# Side-chain swaps in a minibinder against an Elizabethkingia nucleotide kinase

The target was a nucleotide kinase from Elizabethkingia.

Target sequence: MKKHLLIHGDLRSGKSLLIKNLLNNRTVFKIYCKDPFILSTNFLWSYGAEEKQVLHFEDVNKSIDPREFILYTGFIPVDTQGHKIFTINPRLIIEYSNEIEIPNEHSFIRMFHVVNTNTISYREIISLIHKWNEYTWNK

Starting binder sequence: SVSPAVLHLAGGYIPKPGQVDDEELDLRLSVIVDRMVREATDEEIEQLAKLLKRKGLLKEFIEVVEKKLKENPGSEGIKKILEIARKVNQ

Structure prediction before any mutation:
């Protein structure tokens, strides 16, 4: 299973229930992304993120290009005092508010396991949760 | 030192050549160009270009910018980025 998840689908397609199961027993740093402008100012959100297992970008607007999230892999903004550049390698859950078009670039596809909650079957959900839980958080 | 706004545009950490494969590097740089067109002042573009030069990535970045300009020749934002990056590369 790929390290990061991108979850998209319409309202009431089961995204919230799926994410609840994925986040169970995990430490989570939540990032609220309804406003595209917030992504440009999100460097402050990294405070405390290095202690969390999952970065959850919640309710992402469909106007935001999924390729933007490649820049959040392995990055932490510098402390506002400018004392050091800090990097972590977090596991991302990118939750779009709607169904979106998915990028087809190989470098994006290999990093993100994409889930369309409009079309995913119950069997696929169970398999996804099982594979997600097999990931070792200490690597 | 580098401003917080420049670090946000770059995502805080820019891989050195060889740390990631060329396809991933080009995608990361392409996303940075798109952010710069949307959000960057001339001063921020210059600061980022200088950071890229220190990391040995400025020539690769210029190639990515040139490709993006060829794909969108009317973009004044991409032209400005290219102008500043070439000046820093001298």
């Amino acid at each position: 299973m790929k390290k990061h998840l991108l979850i998209h689908g319409d309202l009431r397609s089961g995204k919230s229930l799926l994410i609840k199961n994925l986040l169970n027993n995990r430490t989570v740093f939540k990032i609220y992304c309804k406003d595209p402008f917030i992504l440009s100012t999100n460097f402050l959100w990294s405070y405390g993120a290095e202690e969390k297992q999952v970065l959850h970008f919640e309710d992402v607007n469909k106007s935001i290009d999924p390729r933007e999230f490649i820049l959040y892999t392995g990055f932490i903004p510098v402390d506002t005092q400018g004392h050091k550049i800090f990097t972590i390698n977090p596991r991302l859950i990118i939750e779009y508010s709607n169904e979106i078009e998915i990028p087809n670039e190989h470098s994006f596809i290999r990093m993100f396991h994409v889930v369309n909650t409009n079309t995913i079957s119950y069997r696929e959900i169970i398999s996804l949760i099982h594979k997600w839980n097999e990931y070792t958080w200490n690597k | 030192s580098v401003s917080p706004a420049v670090l946000h545009l770059a995502g805080g950490y820019i891989p050195k050549p060889g740390q990631v494969d060329d396809e991933e590097l080009d995608l990361r740089l392409s996303v940075i160009v798109d952010r710069m067109v949307r959000e960057a002042t001339d001063e921020e573009i210059e600061q980022l270009a200088k950071l890229l030069k220190r990391k040995g990535l400025l020539k690769e970045f210029i190639e990515v910018v040139e490709k993006k300009l060829k794909e969108n020749p009317g973009s004044e934002g991409i032209k400005k980025i290219l102008e500043i990056a070439r000046k820093v590369n001298q």

All structures and effects on binding described here were computed predictions, and none was measured.

## L7I and G12A

Together, L7I and G12A left the predicted hold on the target about as it was. Position 7, in the binder's first helix, made no steady contact with either side chain. In the following loop, G12 had grazed target F75 and I76, while alanine grazed T41, F75 and V78 in a shifted pose. The starting design remained the parent sequence.

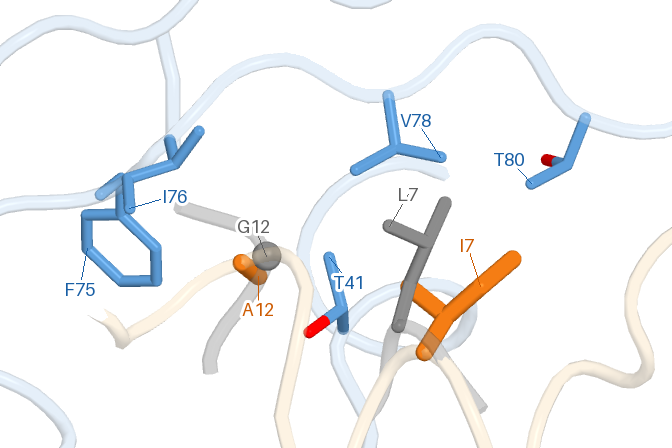
G12A and L7I are shown with target T41, F75, I76 and V78, with old side chains in gray, new ones in orange and target residues in blue. Only one of the repeated predictions is pictured each time, with dashes for its possible hydrogen bonds; the text counts only contacts that most of the models share.

## Y13F and L27F

Introducing Y13F and L27F greatly raised predicted binding. In the binder's loop, Y13 had touched only target F75, whereas phenylalanine also lay against T73 and G74. In the second helix, F27 kept leucine's contacts with target R67, I70, S107 and F108 and added E105. Both rings plausibly covered more surface, although this variant could not separate their contributions. It became the parent sequence.

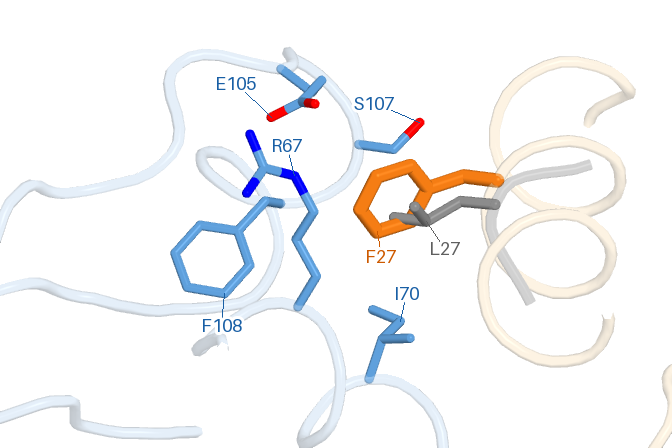
L27F is shown with target R67, I70, E105, S107 and F108.

## H8W

For the H8W variant, binding was expected to be weaker than the parent's. In the binder's first helix, histidine had hydrogen-bonded to the backbone of target L39 and rested on S40. Tryptophan lay against target L71 instead, and binder F13 left target G74 and F75, suggesting that the loop had been disturbed. The swap was dropped.

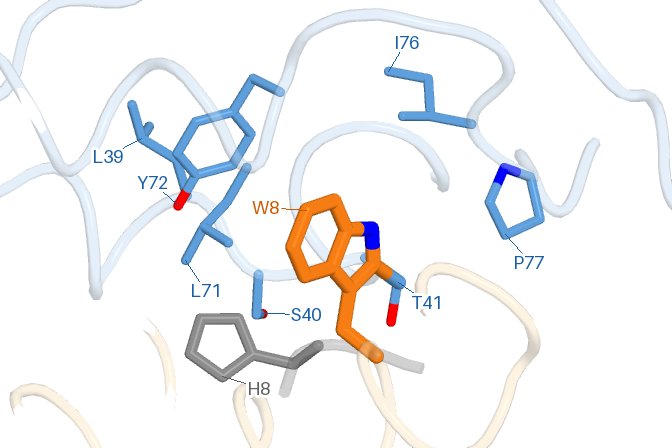
H8W is shown with target L39, S40 and L71.

## G12S and R35Y

The variant with G12S and R35Y showed sharply reduced predicted binding and could not be placed reliably on the target. In the parent, G12 made a backbone hydrogen bond with target L71, while R35, in the second helix, touched L71 and formed a salt bridge with target E68. Crowding the loop or removing the charge could have been responsible. Neither swap was kept.

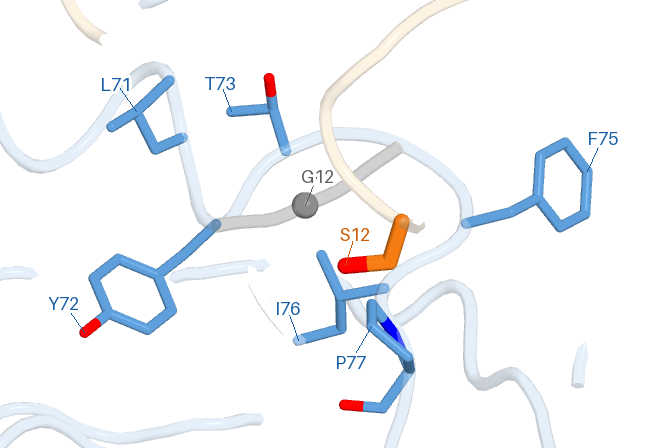
G12S is shown near target L71, Y72 and T73, with the variant laid onto the parent's pose.

## D21Q

The predicted change in binding for D21Q was a decrease. Aspartate, in the loop before the binder's second helix, had formed a salt bridge with target R110, which neutral glutamine only brushed. Binder E23 also lost its hydrogen bonds to target H106 and S107, so the charge pair may have steadied this whole end of the helix. D21 stayed.

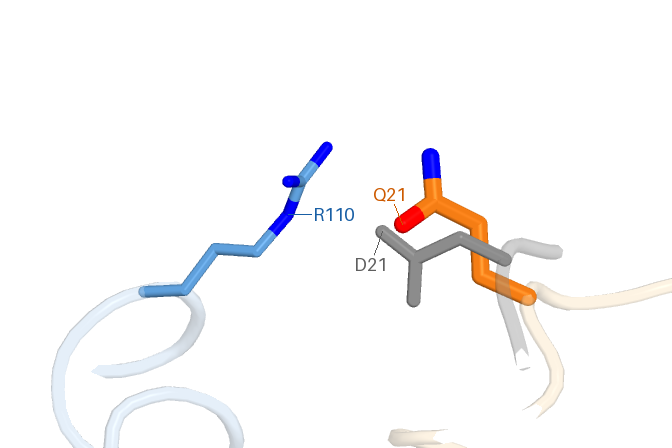
D21Q is shown with target R110.

## E24M and F27L

E24M with F27L loosened the modelled hold. In the second helix, methionine exchanged the salt bridge to target R110 for contacts with I70, S107 and M111, and leucine no longer reached target E105. Binder R28 also lost a hydrogen bond to target T73. The new packing apparently did not repay these losses, and the parent sequence stood.

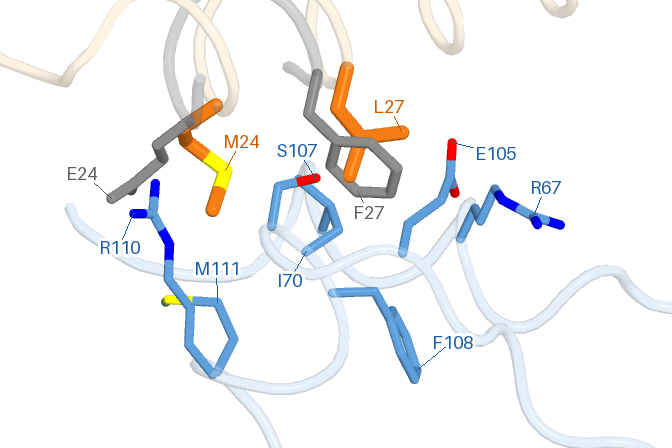
F27L and E24M are shown with target I70, E105, S107, R110 and M111.

## E24D and I32W

Introducing E24D and I32W lowered predicted binding. Aspartate preserved the salt bridge with target R110 and added a hydrogen bond to S107, but binder E23 lost its bonds to target H106 and S107. Further along the helix, I32 had sat against target L71, which the bulkier tryptophan scarcely met. Either swap could have been costly, and both were discarded.

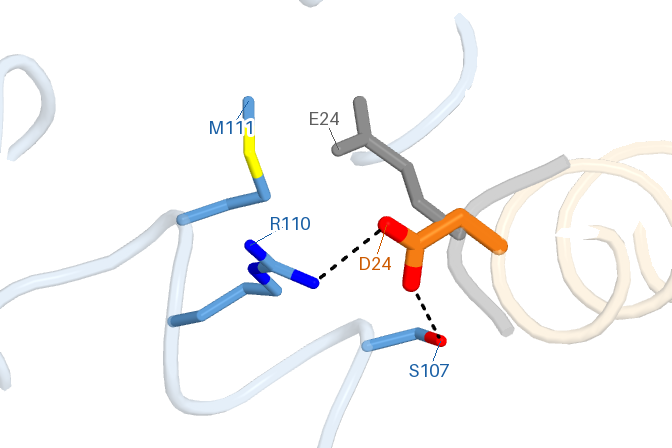
E24D is shown with target S107, R110 and M111.

## H8L

With H8L, binding was expected to be much weaker than the parent's. Leucine could not replace histidine's hydrogen bond to the backbone of target L39 and only skimmed target Y72. As with tryptophan here, binder F13 left target G74 and F75, suggesting that histidine helped position the loop. H8 was retained.

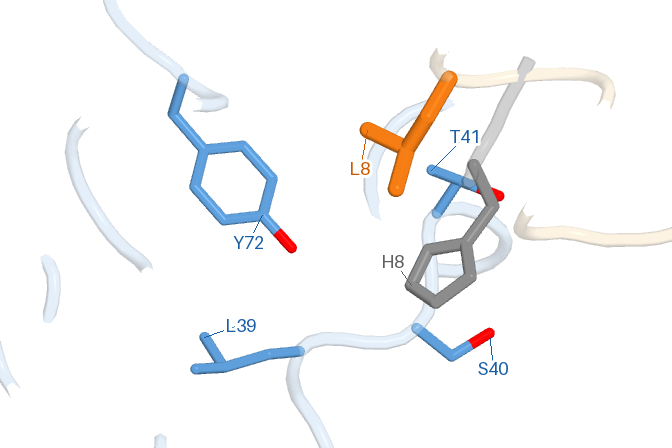
H8L is shown with target L39, S40 and Y72.

## R28F

The R28F variant showed greatly reduced predicted binding, with no dependable pose. From the binder's second helix, arginine had lain against target I70 and hydrogen-bonded to the backbones of I70 and T73 and to the T73 side chain. A phenyl ring cannot make these bonds, which probably explained the loss. The swap was rejected.

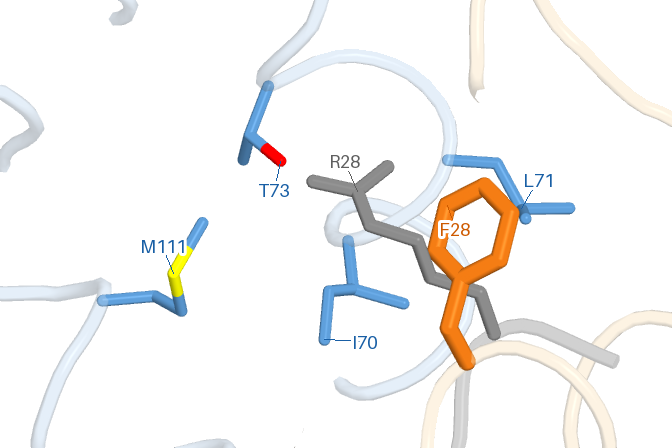
R28F is shown with target I70, L71 and T73.

## E24W

For E24W, the computed change in binding was a decrease. Tryptophan gave up the salt bridge with target R110 and settled on target I70, while binder R28 moved its packing from I70 to L71. The large ring may thus have displaced a neighbour as well as removing a useful charge. The parent kept E24.

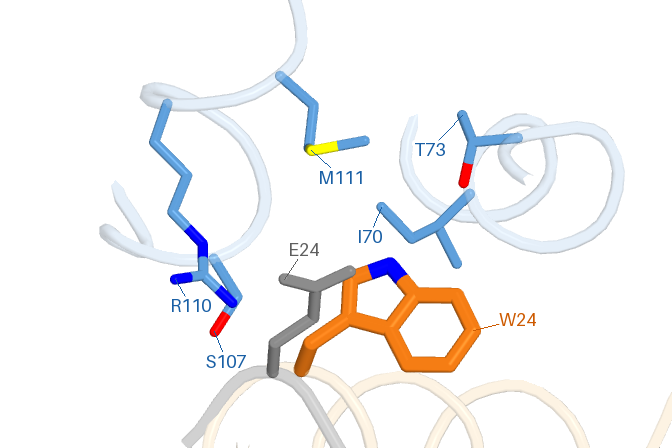
E24W is shown with target I70 and R110.

## E23Q and V31E

E23Q with V31E left the predicted hold far looser and the binder's placement uncertain. In the second helix, E23 had hydrogen-bonded to target H106 and S107, and V31 had nestled against target R67, I70 and L71. A carboxylate would be expected to suit that largely hydrophobic patch poorly, but removing the charge at position 23 might also have mattered. Both swaps were abandoned.

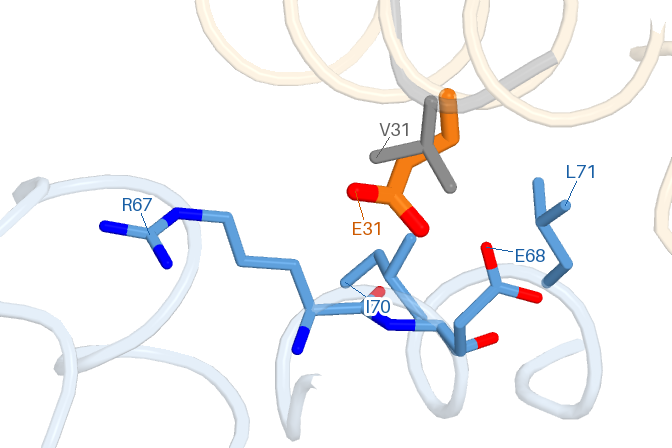
V31E is shown with target R67, E68, I70 and L71, with the variant laid onto the parent's pose.

## E24L and R38Y

Introducing E24L and R38Y sharply lowered predicted binding, and no convincing complex emerged. The swaps removed salt bridges at opposite ends of the second helix, from binder E24 to target R110 and from binder R38 to target E68. Their separate costs could not be told apart, and the parent sequence was unchanged.

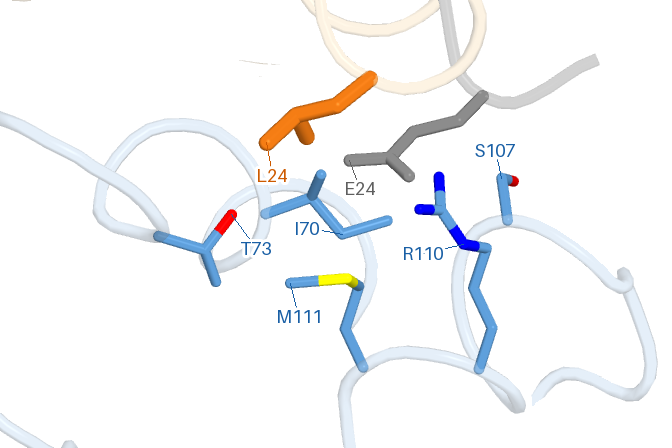
E24L is shown with target I70, S107, R110 and M111.

## R38L

For the R38L variant, expected binding fell far below the parent's. Leucine lost the salt bridge to target E68 and found no steady partner. Binder R35 gained a salt bridge with target D35, but binder E39 came close to that same negative charge, and binder F13 left target G74 and F75. R38 therefore appeared to anchor the helix and was kept.

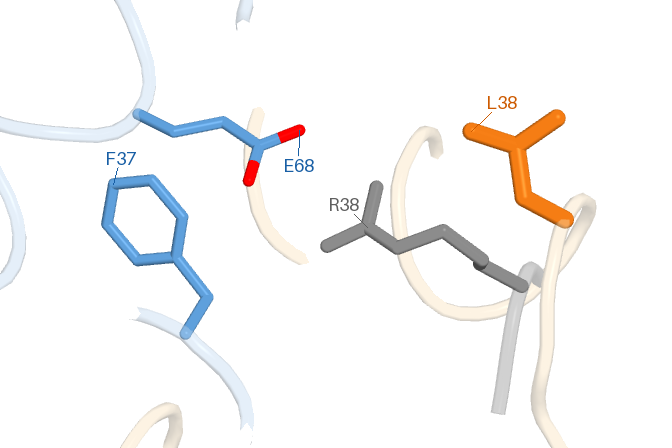
R38L is shown with target F37 and E68.

## G12L and I32V

The variant with G12L and I32V showed reduced predicted binding. Valine still touched target L71, as isoleucine had, but L12 lost glycine's backbone hydrogen bond to that residue. The pose shifted, and binder F13 came away from target G74 and F75. The loop may have lacked room for leucine, though that swap was not tested alone. Neither was carried forward.

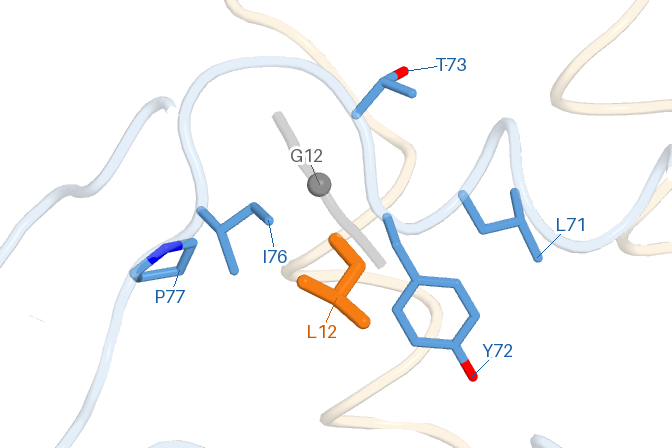
G12L is shown with target L71, Y72 and T73.

## F27M and R38H

The computed change for F27M with R38H was a large decrease in binding, without a trustworthy pose. Flexible methionine replaced the ring that had lain among target R67, I70, E105, S107 and F108. Histidine, short and mostly neutral, was unlikely to sustain arginine's salt bridge to target E68. The result agreed with R38L but could not be assigned to one swap, and the parent stood.

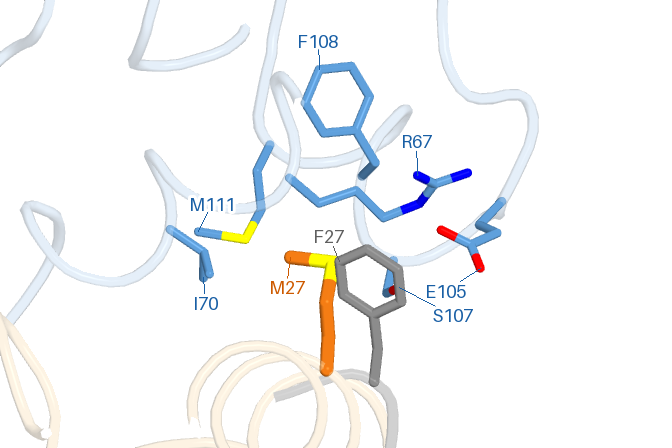
F27M is shown with target R67, I70, E105, S107 and F108.

## F13R and F27L

F13R with F27L loosened the predicted hold. Arginine only grazed target F75, P77, I85 and T87, in place of phenylalanine's close fit over T73, G74 and F75. Leucine again fell short of target E105, and binder D34 approached the like-charged target E68. Poorer packing and repulsion may both have contributed, and both phenylalanines were retained.

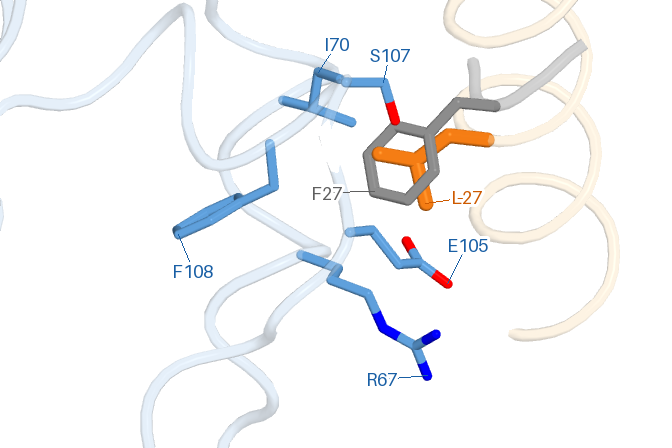
F27L is shown with target R67, I70, E105, S107 and F108.

## F13Y

Introducing F13Y lowered predicted binding. The restored tyrosine touched target F75 but not T73 or G74. Since only a hydroxyl distinguished this variant from the parent, that group probably kept the ring from seating fully against the target's loop. This supported a role for Y13F in the earlier gain, and F13 stayed.

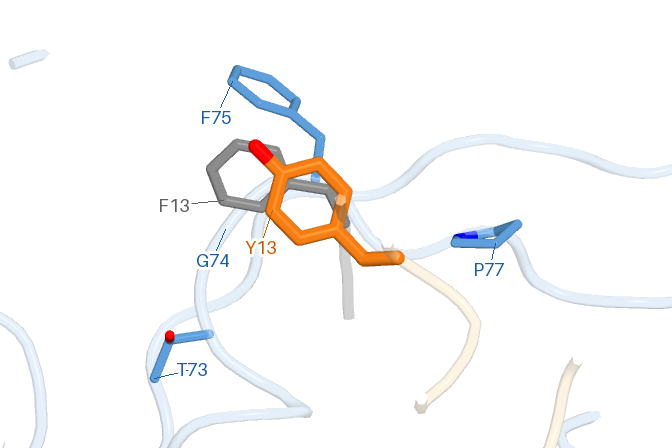
F13Y is shown with target T73, G74, F75 and P77.

## A5K

For the A5K variant, binding was expected to be stronger than the parent's. Neither alanine nor lysine, in the binder's first helix, made steady contact with the target. Binder E23 rearranged its hydrogen bonding to target S107 and packed against it, while binder F27 lost touch with target E105. These contacts did not clearly explain the gain. The swap was kept.

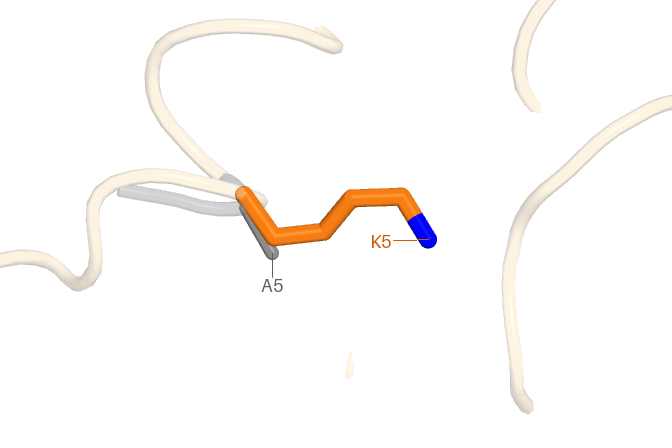
A5K is shown with the previous binder laid onto the new pose and no target residue close enough to draw.

## The resulting design and what the target favored

The best design carried A5K, Y13F and L27F. It had a confidently modelled interface and was predicted to bind far better than the starting design.

Final binder sequence: SVSPKVLHLAGGFIPKPGQVDDEELDFRLSVIVDRMVREATDEEIEQLAKLLKRKGLLKEFIEVVEKKLKENPGSEGIKKILEIARKVNQ

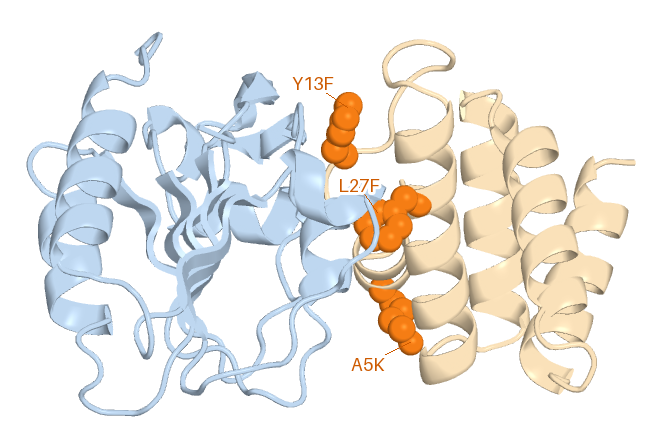
The whole final complex is shown with the target in pale blue, the binder in pale orange and side chains that differ from the start as orange spheres.

The predictions favored a hydrophobic centre flanked by charge pairs. Binder F27, V31 and I32 covered the target surface formed by R67, I70, L71 and F108, although the benefit of F27 was never isolated. Position 13 preferred phenylalanine to tyrosine against target G74 and F75, and position 28 favored arginine's hydrogen bonds to target I70 and T73.

At one end of the second helix, the predictions favored acidic residues at 21, 23 and 24, near target H106, S107 and R110. In the final model, D21 and E23 paired with R110, while E24 rested on target M111. At the other end, R35 and R38 paired with target E68, with the clearer evidence for R38. Histidine was also preferred at position 8, although it was not among the final model's contacts.

The predictions argued most clearly against removing the charge at 21 or 38 and against exchanging the polar side chains at 8, 24 or 28 for hydrophobic ones. On the weaker evidence of paired swaps, they also discouraged a charge at 31, a bulky ring at 32 and side chains larger than alanine at 12.